# Designing a minibinder against a Microbacteriaceae metal-binding protein

The target was a metal-binding protein from Microbacteriaceae.

Target sequence: MADKNPYLINVRDLLRQPGEQRERDLVFDNPEKLGEGLAWVPVGREISIHLRLEVIHEGILISGEVSTVADAQSARTLTDFELPLEVDFQELFAYPSEDPFDYEVQGDHVDLEQVVRDAVVLSLPFQPEMPGEPEEVELADGITLVLADDEAEAPLDERWAALGQLREQTDVPREER

Starting binder: SREIREALREIVEDYRRNGNDSHRLKILLLRFYRRYRRNFDDRDEILRFIREFLSKYVSERLVEEFMFNLAAAVSQ

Folding the sequences together gives this model.
């Protein structure tokens, strides 16, 4: 069969013409599942890419805006939902040389598969959350205000003991350094 | 080796200079993996190396997220 790679872009008209710029739109059905966790882009899901190609001395600088929709399962409620994805990339596809580059122009073509796959997969949430789902209030030390295990009928004496534990067992996730 | 640790240190410093941009960090970690993969005996060794290094600079929750995404990307 002929080449079925939808990521393959003919760039013959741009080769070795520094300063040339082009925009292209690609729309195709995803040929391979992207992602292995609770969010993934299934086979057959439409992928749209808006490309900007800029030729420089070293090769072709390609910027892309990728749009697609992942299937996801909420890590909190186990509800299935669709997760719109918008991800960007910018990568140099270098002309062959002795220098090591991550991506190279291949004859008259560039292959966007690895770049797009990486951008999409790296954007998938580890623990998807459906928009509008109630969120547990993260308190210090992994203790939550929801405290469903201390339902309204818990004796007051137990609440005093819980307060002591709460204070000493705070485990606040650090958000940044 | 020393060169490899320096490369990873530069990635973490870039992360902090650019406002803790998680997507950018993931891209740089993936490039690091691909550049230095052959300096390690197998995939698990380099991933463990990256994990242990990151755990010194970012929270355990973020380490889990980054390592999950990285492992998924290199499996594709």
């Amino acid at each position: 069969m002929a080449d079925k790679n939808p990521y393959l872009i003919n760039v013959r008209d741009l080769l070795r013409q520094p300063g040339e710029q082009r925009e292209r739109d690609l729309v195709f059905d995803n040929p391979e599942k992207l992602g292995e966790g609770l969010a993934w882009v299934p086979v057959g899901r439409e992928i749209s890419i808006h490309l900007r190609l800029e030729v420089i001395h070293e090769g072709i600088l390609i910027s892309g805006e990728v749009s697609t929709v992942a299937d996801a399962q909420s890590a909190r409620t186990l509800t299935d939902f669709e997760l719109p994805l918008e991800v960007d990339f910018q990568e140099l596809f270098a002309y062959p040389s002795e220098d090591p580059f991550d991506y190279e122009v291949q004859g008259d073509h560039v292959d966007l598969e690895q770049v797009v796959r990486d951008a999409v997969v790296l954007s998938l949430p580890f623990q998807p959350e459906m928009p509008g789902e109630p969120e547990e209030v993260e308190l210090a030390d992994g203790i939550t205000l929801v405290l469903a295990d201390d339902e309204a009928e818990a004796p007051l004496d137990e609440r005093w003991a819980a307060l002591g534990q709460l204070r000493e067992q705070t485990d606040v996730p650090r958000e940044e350094r | 080796s020393r060169e490899i640790r320096e490369a990873l240190r530069e990635i973490v410093e870039d992360y902090r200079r650019n406002g803790n941009d998680s997507h950018r960090l993931k891209i740089l970690l993936l490039r690091f993996y691909r550049r230095y993969r052959r300096n390690f005996d197998d995939r698990d060794e380099i991933l463990r190396f990256i994990r242990e290094f990151l755990s010194k600079y970012v929270s355990e929750r973020l380490v889990e997220e980054f390592m999950f995404n990285l492992a998924a990307a290199v499996s594709q």

All structures and binding effects here are computed estimates that only experiments could confirm.

## The surface around target Leu122

The His23Trp/Lys26Ala variant was predicted to bind worse than the starting design. In the binder's second helix, His23 had rested against target Ala119 and Leu122, while Lys26 had touched Leu122 and hydrogen-bonded to its backbone. The variant could not be placed reliably. Tryptophan's bulk, alanine's inability to make that bond, or both could have been responsible.

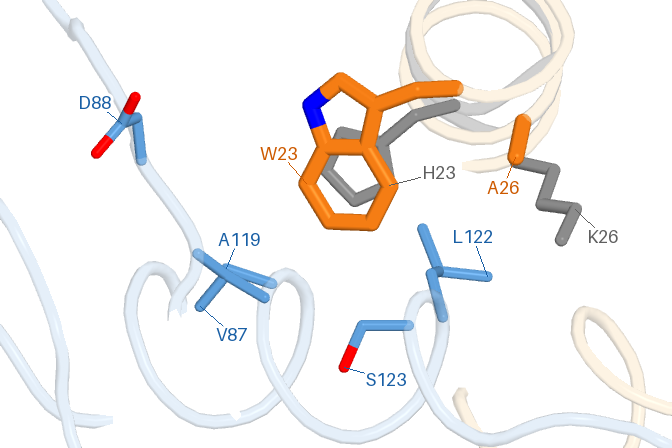
His23Trp/Lys26Ala near target Ala119, Leu122 and Ser123, with old side chains gray, new ones orange and target residues blue. The close-ups each come from a single predicted structure, whose polar contacts are dashed; the text follows the consensus of the predictions, so the two can differ.

With Glu65Gln, the target was expected to be held about equally tightly. Glu65, in the binder's fourth helix, had only grazed target Phe126, and glutamine found no lasting partner as the binder shifted. Its charge seemed to matter little.

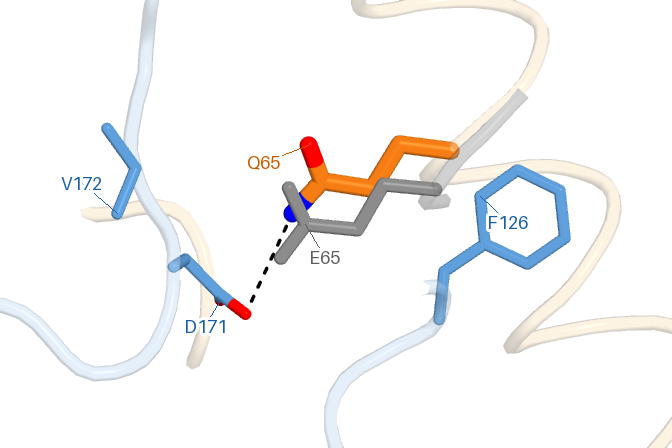
Glu65Gln with target Phe126, Asp171 and Val172.

## The second helix and the target's acidic residues

The predicted grip of the Ile27His/Arg31Ser variant neither tightened nor loosened appreciably. Histidine took over isoleucine's contact with target Leu122, but serine gave up arginine's salt bridges to target Glu91 and Asp102. The binder moved, and its His23 left Leu122. Those bridges may have been worth little, as exposed ion pairs compete with water.

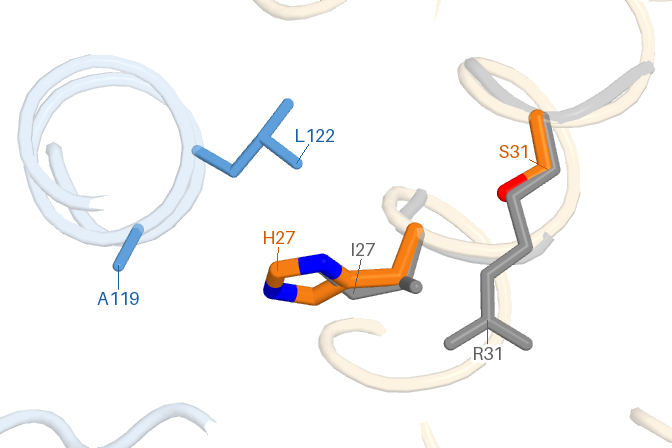
Ile27His/Arg31Ser with target Ala119 and Leu122.

The Arg16Gln/Arg35Asn mutant was expected to bind much as the working design did. Position 16, in the binder's first helix, had no steady partner either way. Arg35 had formed a salt bridge with target Asp102, which the shorter, neutral asparagine only brushed. Again, pairing with Asp102 appeared dispensable.

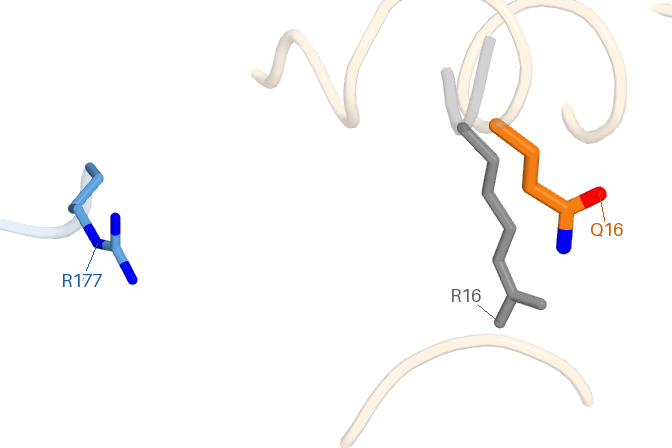
Arg16Gln with target Arg177.

## Along the target helix

With Leu30Asn/Arg34Val in place, predicted binding fell sharply. Binder Leu30 had lain against target Asp118, while Arg34 had formed a salt bridge with that aspartate and leaned on target Gln114. No dependable binding geometry remained. Asparagine offers less nonpolar surface, and valine lacks arginine's reach and charge, so either could have undermined this patch.

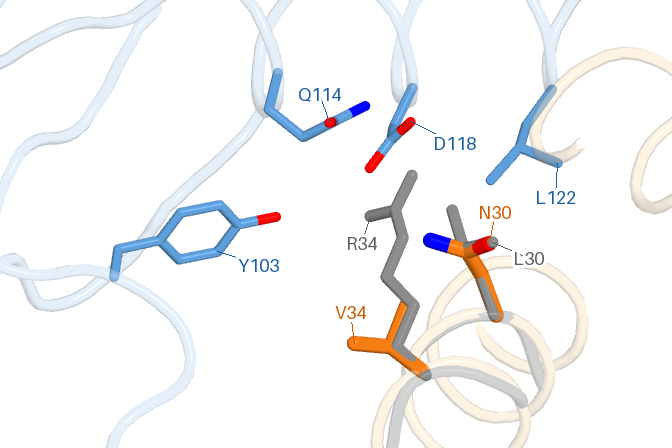
Leu30Asn/Arg34Val with target Tyr103, Gln114, Asp118 and Leu122.

Given His23Leu, the binder was predicted to bind about as before. Leucine kept histidine's contact with target Leu122 but lost Ala119 in a shifted pose. Simply making this position hydrophobic was apparently not enough for a gain.

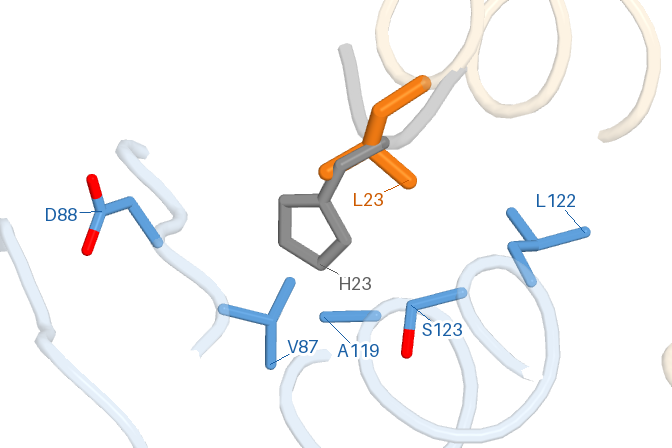
His23Leu with target Ala119, Leu122 and Ser123.

With Arg34Asn/Ala73Ile, the target was expected to be held more weakly. Asparagine removed the charge that binder Arg34 had offered target Asp118, and isoleucine added bulk where Ala73, in the fourth helix, had met target Leu122. The pose became uncertain. Losing Arg34 had now twice accompanied a setback, though never as the sole mutation.

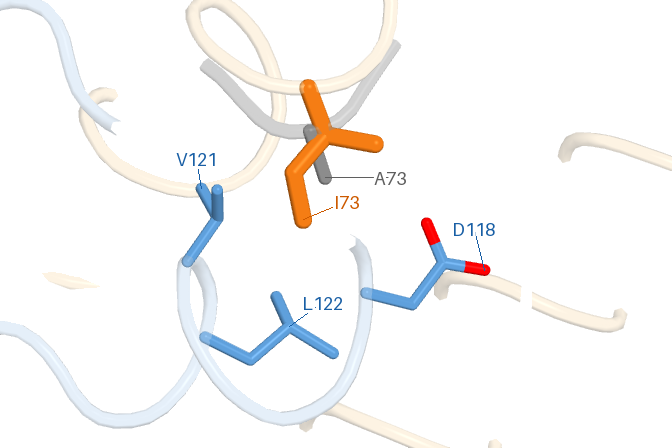
Ala73Ile with target Asp118, Val121 and Leu122.

## The fourth helix, from target Leu122 to Phe126

The modelled grip of the Arg61Asn/Asn69Trp variant loosened greatly. Binder Arg61 had no steady partner, but Asn69 had touched target Leu122 and hydrogen-bonded to the backbone of Leu124. The variant had no credible placement. A large indole seemed a poor substitute for a small amide bonded to the main chain.

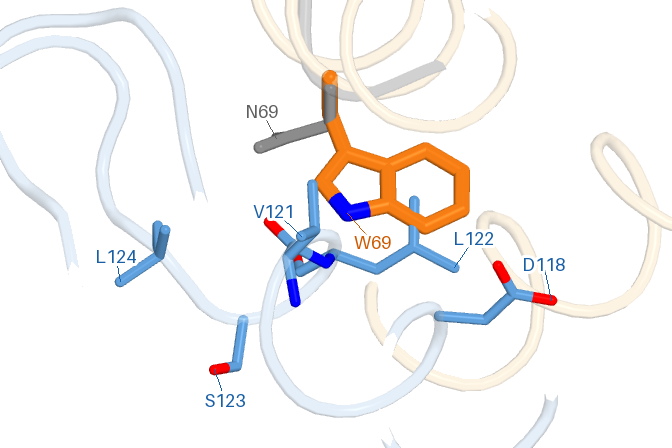
Asn69Trp with target Val121, Leu122, Ser123 and Leu124.

The Arg61Gln mutant was predicted to bind much like the working design. Neither side chain engaged the target steadily, although the pose shifted. This tolerance pointed to Asn69Trp as the likelier cause of the preceding loss.

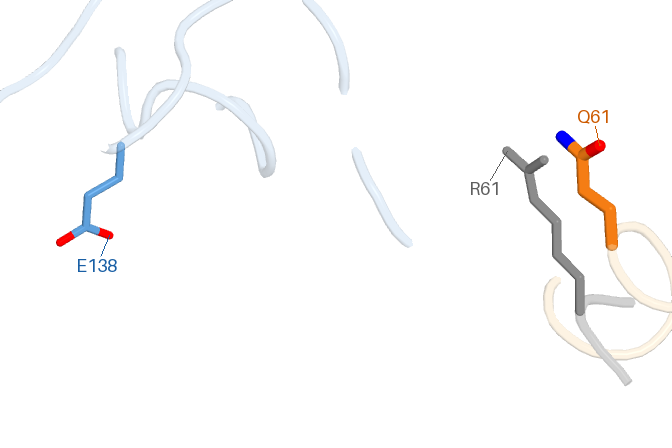
Arg61Gln with target Glu138.

With Phe68Val in place, computed binding fell. The binder's phenyl ring had packed against target Gly37 and Phe126, and with valine the complex could not be modelled convincingly. A short, branched side chain probably could not replace the ring's reach and flat face.

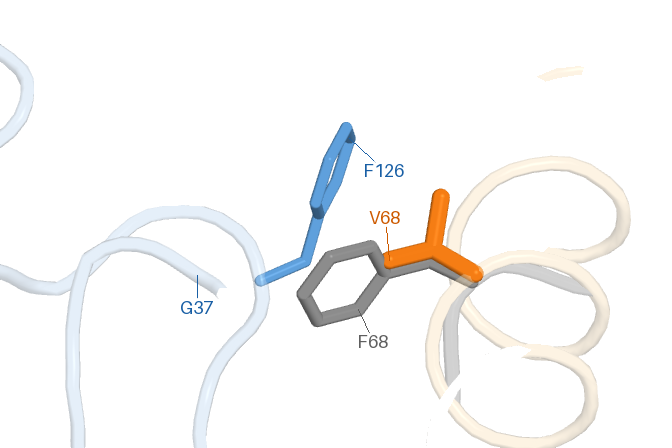
Phe68Val with target Gly37 and Phe126.

## The target helix and neighboring loops

Given His23Met, the binder was predicted to bind far better. Methionine retained the contacts with target Ala119 and Leu122 and added Ser123. As the binder resettled, its Ser75 gained a hydrogen bond to target Glu36. Methionine's flexible, unbranched chain may have followed this surface better than histidine or leucine could. This variant became the working design.

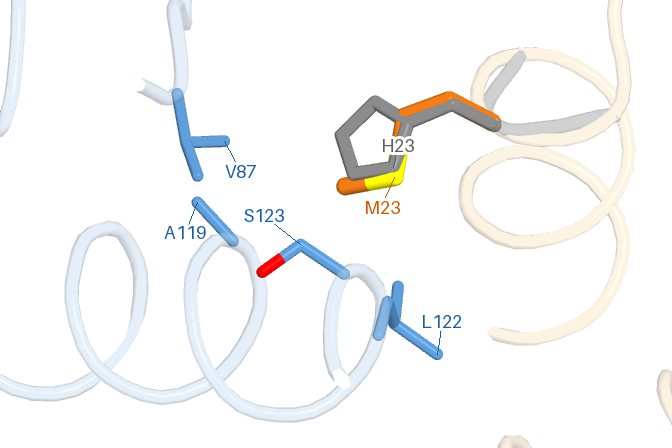
His23Met with target Val87, Ala119, Leu122 and Ser123.

With Ser59Asp/Leu62Asp added, the target was expected to be held about equally tightly. Ser59, in a binder loop, had grazed target Ala152, and Leu62, in the fourth helix, had brushed Glu151 and Ala152. Neither aspartate made a lasting contact, suggesting that this fringe contributed little.

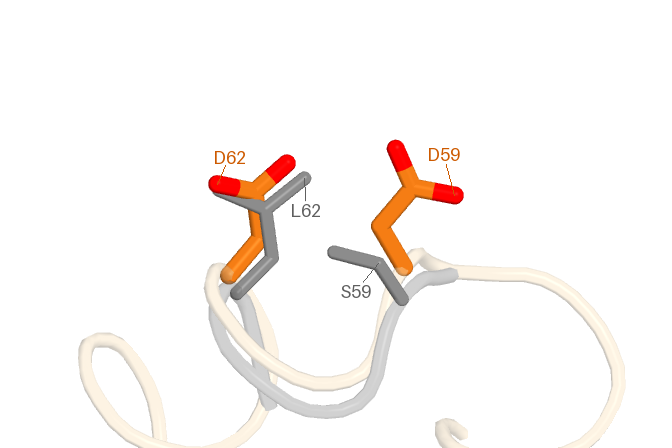
Ser59Asp/Leu62Asp on the binder, with no target residue close enough to draw.

## Between target Asp88 and Phe126

The predicted grip of the Ile27Arg/Phe68His variant tightened. Binder Ile27 had by then only skimmed target Leu122, whereas the longer arginine hydrogen-bonded to the backbone of target Asp88. His68 lost Gly37 but stayed against Phe126, plausibly because it still offered a flat ring, unlike valine. Their separate contributions were unknown, and both mutations entered the working design.

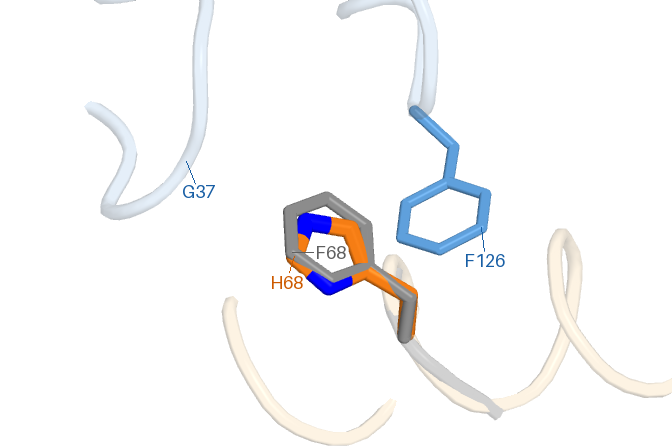
Phe68His with target Gly37 and Phe126.

The Arg27Tyr/Glu65Phe mutant was expected to bind far less avidly than the working design. It replaced the binder arginine bonded to target Asp88 and the glutamate that now lay against target Phe126. No trustworthy pose emerged. The rigid rings may have crowded the interface, or the loss of the backbone bond may have been costly.

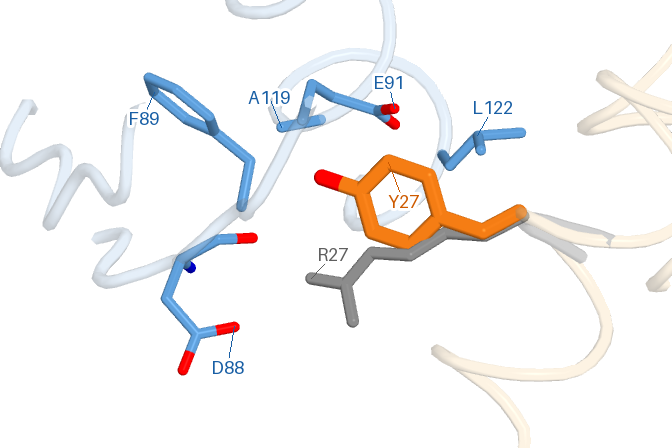
Arg27Tyr with target Asp88, Phe89, Glu91 and Leu122.

With Lys26Tyr/Glu65Trp in place, predicted binding dropped steeply. Binder Lys26 had still been bonded to the backbone of target Leu122, and Glu65 had rested on Phe126. The variant found no reliable seat. Lys26 removal and an aromatic at position 65 had each appeared in earlier losses, so both remained suspects.

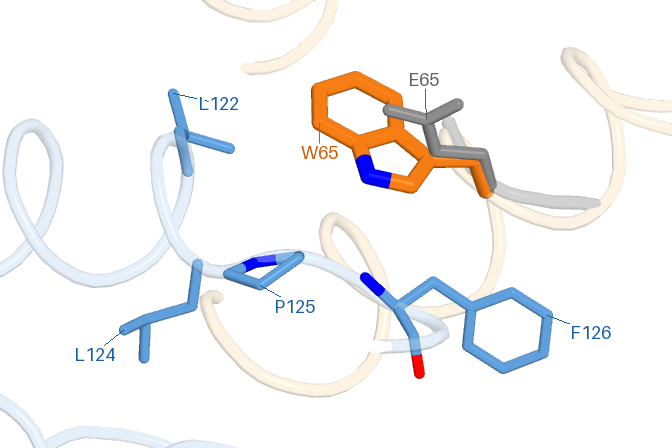
Glu65Trp with target Leu124, Pro125 and Phe126.

## Target Glu91 and the rim of the interface

Given Asn20Glu/Arg31Lys, the binder was predicted to bind better. Position 20, in a binder loop, had no steady partner before or after. Lys31 kept arginine's salt bridge with target Glu91 but released Asp102 as the pose shifted. These contacts did not explain the gain. Both mutations joined the working design.

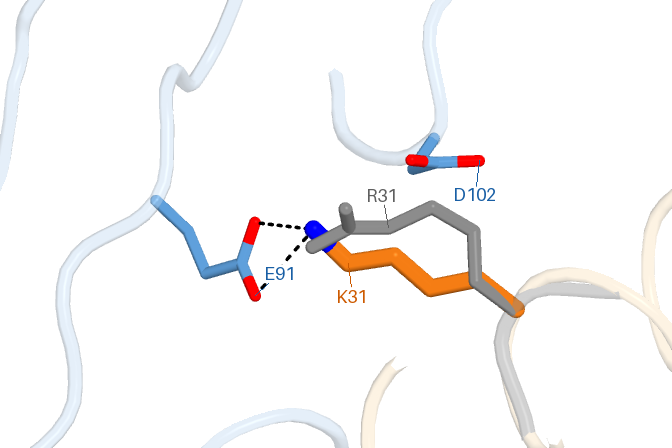
Arg31Lys with target Glu91 and Asp102.

With Met23Tyr/Ala72Pro, the target was expected to be held much more weakly. Tyrosine kept methionine's contacts with target Leu122 and Ser123, added Ala119 and hydrogen-bonded to the backbone of Asp88. Binder Arg27 lost its own bond there and paired with target Glu91 instead. Proline pressed on target Glu36, which alanine had only grazed, but it lacks the backbone NH that a helix needs. Strain in the fourth helix or displacement of Arg27 may have outweighed the new contacts.

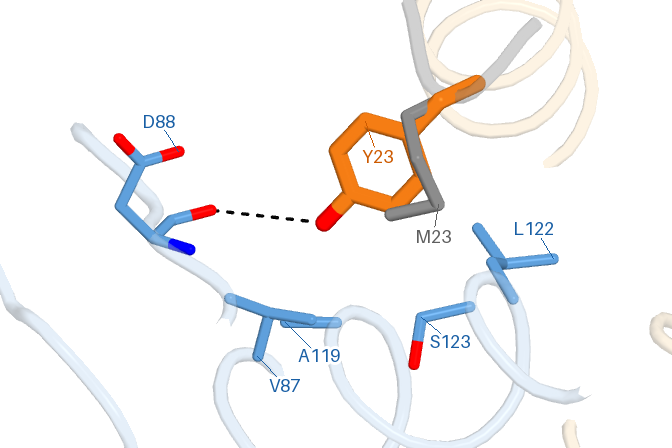
Met23Tyr with target Asp88, Ala119, Leu122 and Ser123.

The predicted grip of the Glu45Asp/Glu65Gln variant was essentially unchanged. Position 45, in the binder's third helix, made no steady contact in either form. Gln65 lay against target Phe126 as glutamate had, again suggesting that this charge was unimportant. The working design was retained.

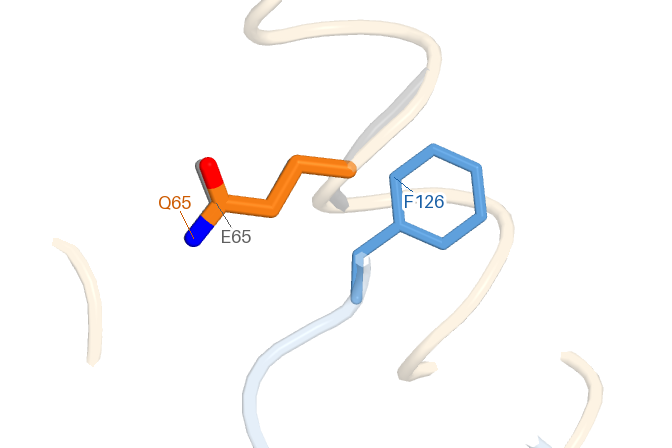
Glu65Gln with target Phe126.

## What the target wants from a binder

The best design carried Asn20Glu/His23Met/Ile27Arg/Arg31Lys/Phe68His. It had a confidently modelled interface and was predicted to bind far better than the start.

Final binder: SREIREALREIVEDYRRNGEDSMRLKRLLLKFYRRYRRNFDDRDEILRFIREFLSKYVSERLVEEFMHNLAAAVSQ

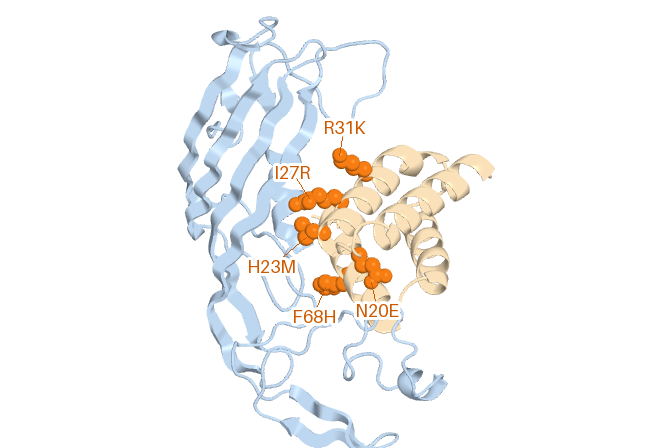
The final complex, with the target pale blue, the binder pale orange and the mutated side chains as orange spheres.

The predictions favored a binder gathered around target Leu122. Flexible Met23 covered Leu122 and Ser123, and was the only mutation shown to help on its own. Long, basic Lys26 and Arg27 hydrogen-bonded to the target backbone at Leu122 and Asp88, respectively, while the small amide of Asn69 did so at Val121 and Leu124.

Further along the binder, the models favored keeping nonpolar Leu30 and positive Arg34 against target Asp118. Target Phe126 suited a flat ring at binder position 68 and glutamate or glutamine at 65. Binder Lys31 paired with target Glu91 and Gln76 rested on target Arg117, whereas salt bridges to Asp102 appeared optional.

The predictions argued against valine at binder position 68. Less firmly, because these came in paired mutations, they disfavored removing Lys26, Leu30 or Arg34, putting large aromatics at 23, 26, 27, 65 or 69, and placing proline at 72 or isoleucine at 73.